The starting design is a nanobody that sits against helices of a DUF4911 domain-containing protein from Desulfobacterales.

Target sequence: MSGDSVKTISQSYSIDRKFVGFVKFIFEAYDGIAVVETIIPQTAVIKLHIAPGCESDVAGVICELKKDIMIEPFSGTAVGSF

Starting nanobody: QVQLQESGGGLVQPGGSLRLSCAASGDLSGIVAMGWYRQAPGHQRELVAVKSRTGGTFYTESVKGRFTISRDNARKMVYLQMNSLKPEDTAVYYCNAWRLPPRDSSGDELSYWGQGTQVTVSS

Computed backbone of the complex, before any changes:
């Protein structure tokens, strides 16, 4: 995994497109733990750029969002989003 | 701990208006957003509106232009003004709060929920 050894932690997710705005809003409300980037707007694939030391906070927010939103890890080998 | 208490639900005719209130108490430090969800019988709970501590708002598409979320920080209240109500707005409405994860407490919740208030829109 060529980028992981020298960069901040990034994690990608596939989510229901109608919730992309809400997910972005919630992470913005937590100010500074992650930045959300939309990678594939048509299928609502997002990437979280996680701030150093905030991995558990981000995991907690994702866990809470999953109670009401389908969120699945995404490993998009067919898309050059990297 | 955070306690949330909703009020203001009731029966209203289509096209009518209703204002929901949510009183917050307890340790309110660390709340980053407050909002409203709703759940109709046989349906998943759905987001309605949320307002961040800094004033940003988000609304689900079906309520945009009809519902307005607001906050009174001095009174520790969050409101949902619901206008142009439709039968599909019938649900139990829940106030909720999103909290910054506590650093020194394991198992603590990131979100808190009220008990709900019934809104019924019918002729």
């Amino acid at each position: 995994m060529s980028g992981d050894s020298v960069k901040t932690i990034s994690q990608s997710y596939s989510i229901d497109r109608k919730f992309v705005g809400f997910v972005k809003f919630i992470f913005e409300a937590y100010d500074g733990i992650a930045v959300v980037e939309t990678i594939i707007p048509q299928t609502a694939v997002i990437k979280l750029h996680i701030a150093p030391g905030c991995e558990s906070d981000v995991a907690g927010v994702i866990c809470e969002l999953k109670k009401d939103i389908m969120i699945e890890p995404f490993s998009g080998t067919a898309v050059g989003s990297f | 701990q955070v306690q949330l208490q909703e009020s203001g639900g009731g029966l209203v005719q289509p096209g009518g208006s209703l204002r929901l209130s949510c009183a917050a108490s307890g340790d309110l430090s660390g709340i980053v957003a407050m909002g409203w969800y709703r759940q109709a019988p046989g349906h998943q709970r759905e987001l309605v509106a949320v307002k961040s501590r800094t004033g940003g708002t988000f609304y689900t598409e079906s309520v945009k232009g009809r519902f307005t979320i607001s906050r009174d920080n001095a009174r520790k209240m969050v409101y949902l003004q619901m206008n142009s109500l439709k039968p599909e707005d019938t649900a139990v409405y829940y106030c909720n709060a999103w909290r910054l994860p506590p650093r020194d407490s394991s198992g603590d919740e990131l979100s808190y929920w009220g008990q709900g208030t019934q809104v019924t829109v019918s002729s």

Numbering runs sequentially along each chain, without an antibody scheme. All structures and effects on binding here come from computation, not experiment.

The binder's V32 in CDR1 rests on target A29 and Y30. In CDR2, V50, S52 and F58 gather around target F25, while V50, F58 and framework L47 cover target F22. From CDR3, W98 lies against target I26, Y30, E64 and L65, with L100 and L110 extending the nonpolar contact. Binder R45 and R103 form salt bridges with target D68 and D57, respectively.

Each mutant is made from the reference, the best design so far, and compared with it. Mutations always refer to the binder.

## Mutant 1

What does V32L+T57G do, enlarging a CDR1 side chain and removing one in CDR2?

Result: Predicted affinity falls sharply. The mutant cannot be placed reliably. V32 sat against target A29 and Y30, whereas T57 only grazed target F25. Crowding or a looser loop could be responsible.

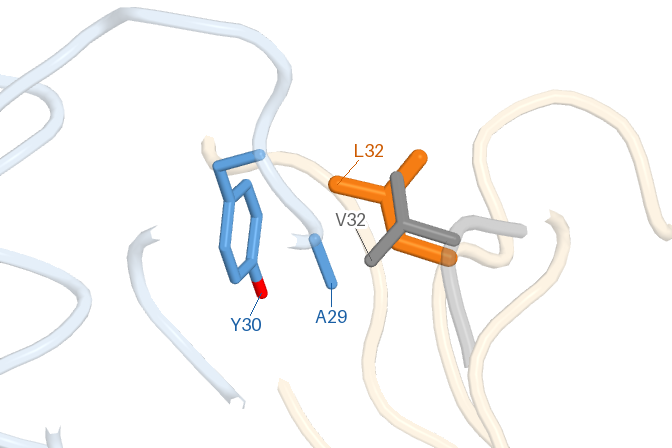
V32L beside target A29 and Y30, with the old side chain gray, the new one orange and target residues blue. Each close-up shows one of several predicted models, with close polar atoms joined by dashes; the text counts only contacts that most of the models share.

## Mutant 2

How does V32W+F58K fare, moving aromatic bulk from CDR2 to CDR1?

Result: It is predicted to bind far worse, with no dependable pose. Tryptophan may be too large for valine's place, and lysine probably suits target F22 and F25 less well than a ring does.

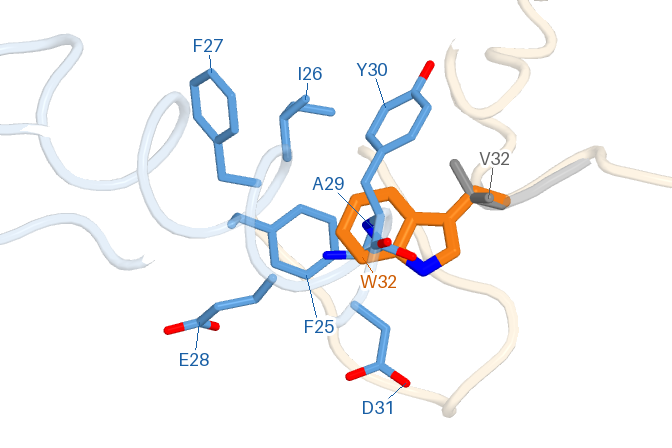
V32W laid onto the earlier design's pose, beside target F25, I26, A29 and Y30.

## Mutant 3

What about V32L+S52T, which adds one carbon at each position?

Result: The calculation strongly disfavors it. The binder's placement is again uncertain. Both original residues touch the target helix bearing F25 and A29, so space there may be limited.

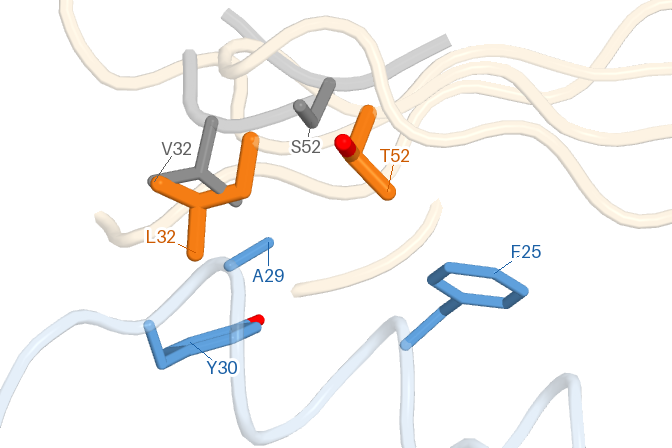
V32L+S52T near target F25, A29 and Y30.

## Mutant 4

What follows from F58V+S111K, shrinking a CDR2 residue and adding charge to CDR3?

Result: The modelled interaction gets much weaker. Valine still touches target F22 and F25 but loses G21. K111 hydrogen-bonds to the backbone of target E64, a residue serine also bonded to, and gains a salt bridge with target D68. Losing the ring may outweigh that gain.

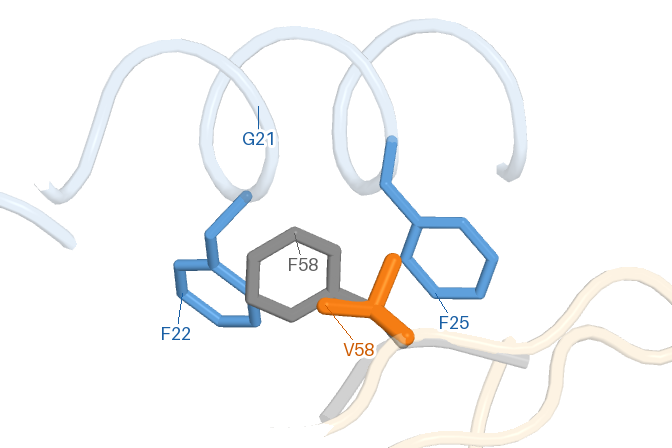
F58V beside target G21, F22 and F25.

## Mutant 5

How do two new CDR3 charges, P101K+L110E, affect the design?

Result: Predicted affinity is about unchanged, and the reference stays. P101 only brushed target D57, but L110 lay against target G60, V61 and E64. Neither replacement keeps a lasting contact, so the leucine's packing appears dispensable in this setting.

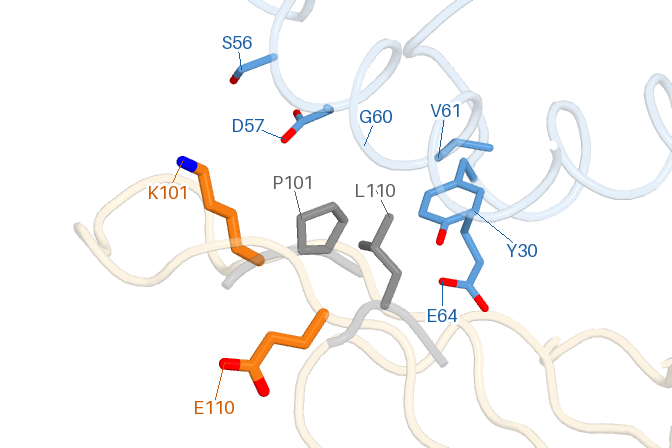
P101K+L110E near target D57, G60, V61 and E64.

## Mutant 6

What happens with V32W+F58V, one residue larger and the other smaller?

Result: The pair is expected to reduce affinity greatly. No reliable pose emerges. Valine at 58 still allowed one in mutant 4, which casts suspicion on tryptophan crowding target A29 and Y30.

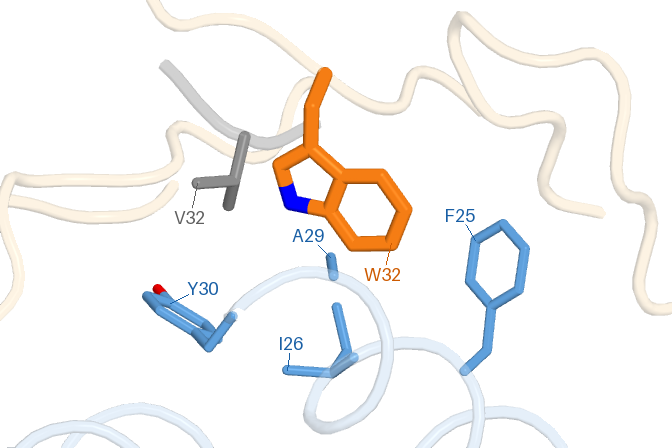
V32W near target F25, I26, A29 and Y30.

## Mutant 7

What does G56D+S111R do, adding an acid to CDR2 and a base to CDR3?

Result: It is predicted to bind better and becomes the reference. D56, like glycine, only skims target F25. R111 hydrogen-bonds to the backbone of target E64 and forms salt bridges with both E64 and D68. Arginine's broad, charged tip plausibly suits this acidic pair, though D56 may contribute too.

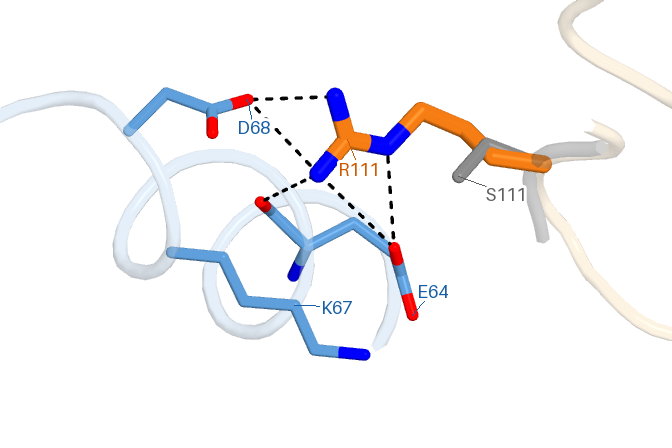
S111R beside target E64, K67 and D68.

## Mutant 8

How does CDR3 take two tyrosines, P101Y+R111Y?

Result: Predicted affinity drops steeply. In this reference P101 rests on target Y30 and D57, whereas Y101 only grazes D57. Y111 stays against target E64 but gives up the hydrogen bond and both salt bridges, a likely cost of removing the charge.

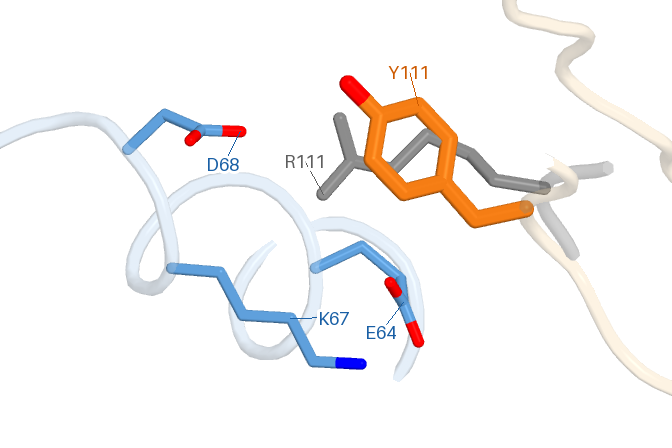
R111Y beside target E64, K67 and D68.

## Mutant 9

What comes of V50R+F58Y, making two CDR2 residues more polar?

Result: The calculation rates it about level, so it is not kept. The pose shifts: R50 retains target F22 but loses F25, and Y58 moves to target F19. Binder V32 trades target A29 and Y30 for F25, A33 takes over from L47 on target F22, and Y37 hydrogen-bonds to target D68. Similar outcomes can hide different interfaces.

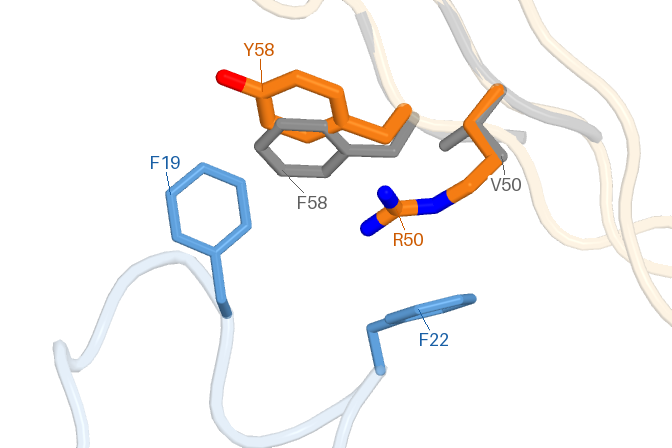
V50R+F58Y near target F19 and F22, with the old binder laid onto the new pose.

## Mutant 10

What is the effect of A33G+R111N, shortening side chains in CDR1 and CDR3?

Result: The modelled interaction weakens greatly. Glycine loses alanine's light touch on target F25 and A29. N111 hydrogen-bonds to target E64, but a neutral amide cannot replace the salt bridges to E64 and D68.

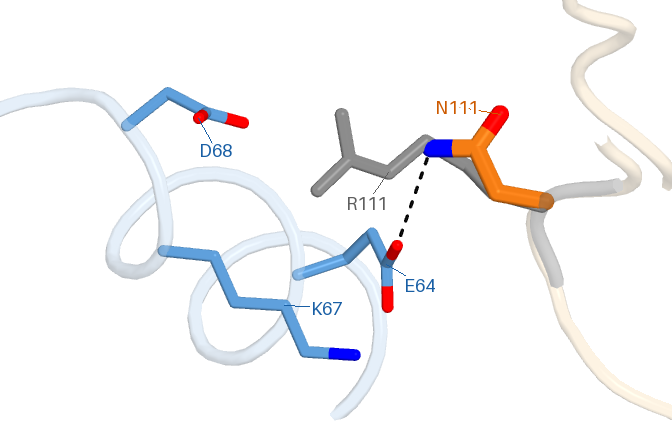
R111N beside target E64, K67 and D68.

## Mutant 11

And if the pair is A33G+T57I instead?

Result: Predicted affinity falls. G33 again loses its contacts, and I57, like threonine, hardly reaches target F25. Glycine may loosen CDR1. The smaller loss than in mutant 10 suggests that R111 matters.

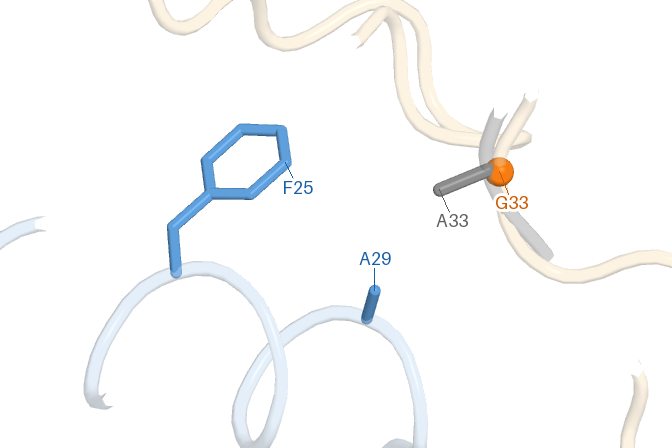
A33G beside target F25 and A29.

## Mutant 12

How does F58I+W98Y fare, with smaller residues in CDR2 and CDR3?

Result: It is predicted to bind worse. I58 loses target G21. Y98 keeps target I26 but loses Y30, E64 and L65, suggesting that tryptophan's double ring is needed to span the two helices.

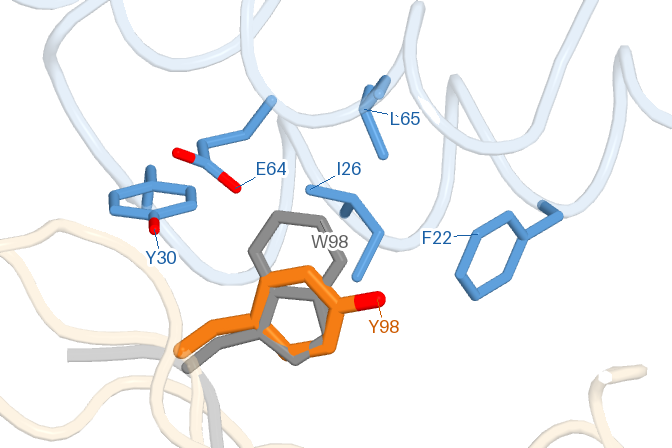
W98Y among target F22, I26, Y30, E64 and L65.

## Mutant 13

What do two nonpolar swaps, V32L+L110M, bring?

Result: The calculation disfavors them. L32 keeps valine's contacts with target A29 and Y30, so leucine does not always prevent a pose. M110 retains the old contacts and adds target Y30. These contacts do not explain the decline.

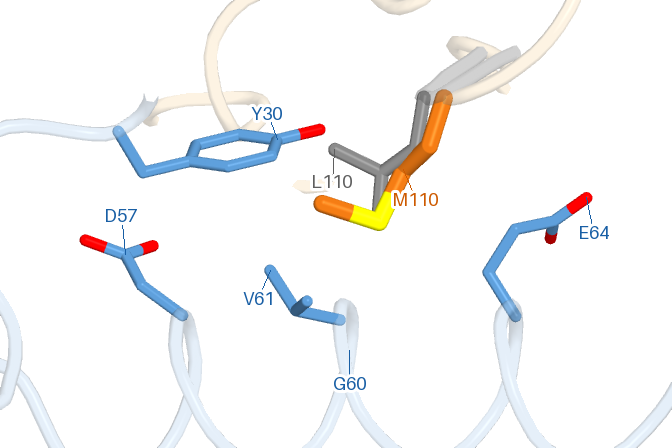
L110M near target Y30, G60, V61 and E64.

## Mutant 14

What happens with isoleucine in both CDR2 and CDR3, V50I+W98I?

Result: A large fall in affinity is predicted, and the pose becomes uncertain. Isoleucine probably cannot cover tryptophan's stretch from target I26 to L65, though the added bulk at 50 could also interfere.

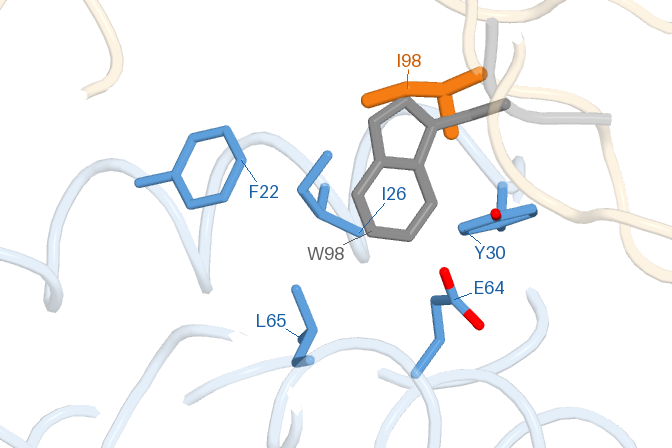
W98I near target F22, I26, Y30, E64 and L65.

## Mutant 15

What does F58E+R111Y do, trading a ring for a charge and a charge for a ring?

Result: It is predicted to bind much worse. E58 touches target G21 and F25 but loses F22. Y111 hydrogen-bonds to target D68, yet both salt bridges are gone. Each change plausibly mismatches its patch.

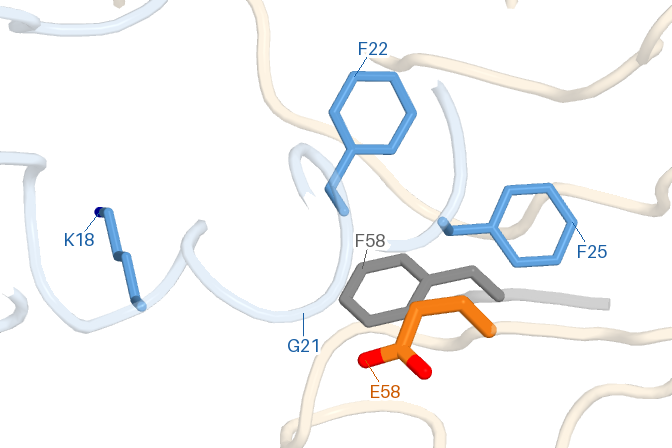
F58E near target K18, G21, F22 and F25.

## Mutant 16

How does CDR2 respond to S52D+F58Y?

Result: The pair is expected to enhance affinity and becomes the reference. D52 keeps serine's contact with target F25 and also reaches A29. Y58 preserves the ring's packing against target G21, F22 and F25 while adding a hydroxyl. Either mutation, or both, could account for the gain.

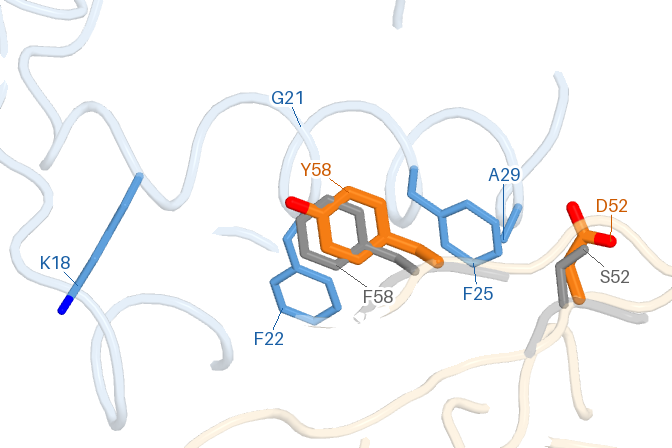
S52D+F58Y near target G21, F22, F25 and A29.

## Mutant 17

What follows from removing two CDR3 acids with D108G+E109N?

Result: The modelled interaction is essentially as strong as before, and the reference stands. Position 108 has no lasting contact either way, while N109 removes a negative charge near target E64. Binder P101 gains target D57, but W98 loses target F22 and L100 loses target Y30, perhaps offsetting any relief from repulsion.

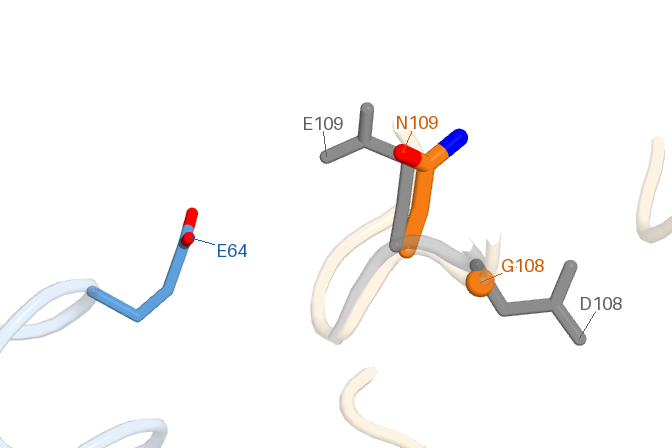
D108G+E109N near target E64.

## Mutant 18

What about smaller CDR2 residues, V50A+Y58D?

Result: Predicted affinity declines. A50 loses target F22 and D58 loses target G21. Although binder A33 settles against target F25, binder D56 now lies near the like charge of target E28. Thinner packing and repulsion may both contribute.

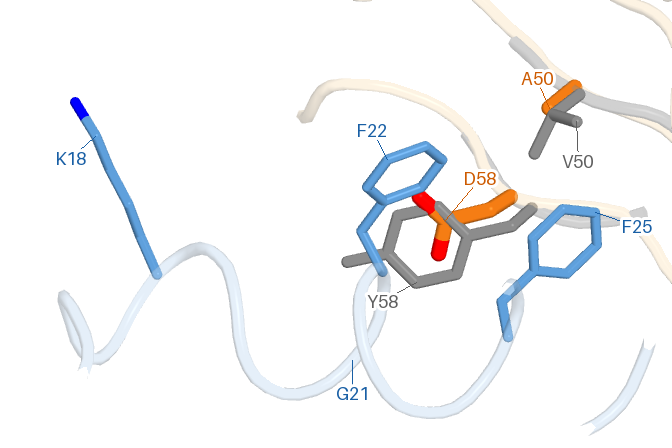
V50A+Y58D near target G21, F22 and F25.

## Mutant 19

How does Y58G+R99V fare, trimming CDR2 and CDR3?

Result: The modelled interaction gets weaker. G58 only brushes target F25. V99 keeps the hydrogen bond to target Y30, which uses the binder's backbone, and binder L110 picks up target V61. The missing ring is the likelier cause.

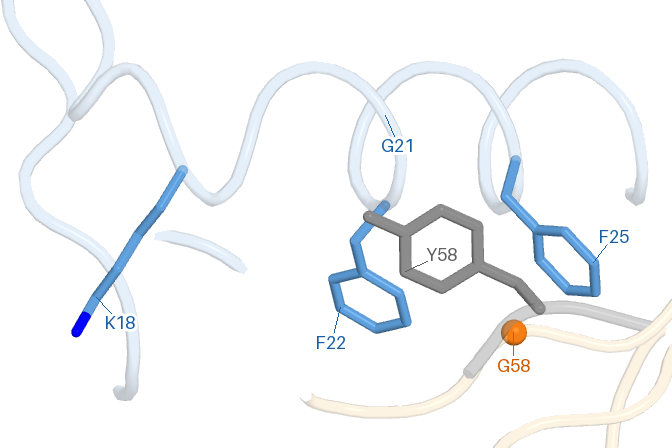
Y58G near target G21, F22 and F25.

## What this target wants

The best design is mutant 16, carrying S52D+G56D+F58Y+S111R. It is predicted to bind better than the start, and its interface is modelled with moderate confidence.

Final nanobody: QVQLQESGGGLVQPGGSLRLSCAASGDLSGIVAMGWYRQAPGHQRELVAVKDRTGDTYYTESVKGRFTISRDNARKMVYLQMNSLKPEDTAVYYCNAWRLPPRDSSGDELRYWGQGTQVTVSS

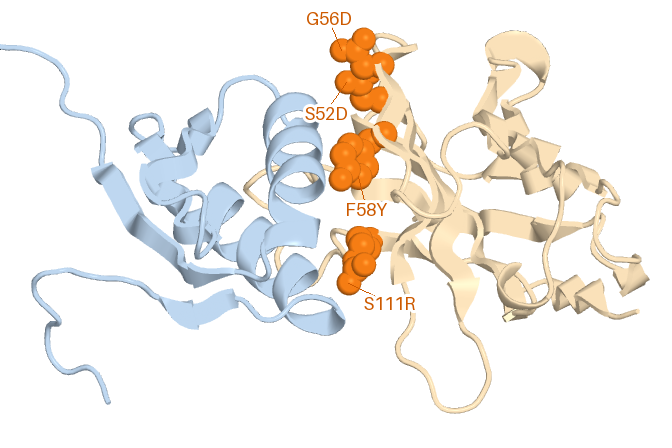
The final complex, with the target pale blue, the binder pale orange and side chains that differ from the start as orange spheres.

Because mutations came in pairs, individual preferences are inferences. The predictions favor aromatic cover of the target's nonpolar face: tyrosine or phenylalanine at binder position 58 over target G21, F22 and F25, and tryptophan at 98 reaching target F22, I26, Y30, E64 and L65. Compact V32, A33 and V50 suit the surrounding space, and the favored design has aspartates at 52 and 56.

At the target's acidic patch, the predictions favor arginine at binder position 111, bridging target E64 and D68. Binder R103 also pairs with target D57, though it was never varied. Positions 108 to 110 appear more tolerant.

The calculation argues against enlarging V32, shrinking W98, losing the ring at 58 or neutralizing R111.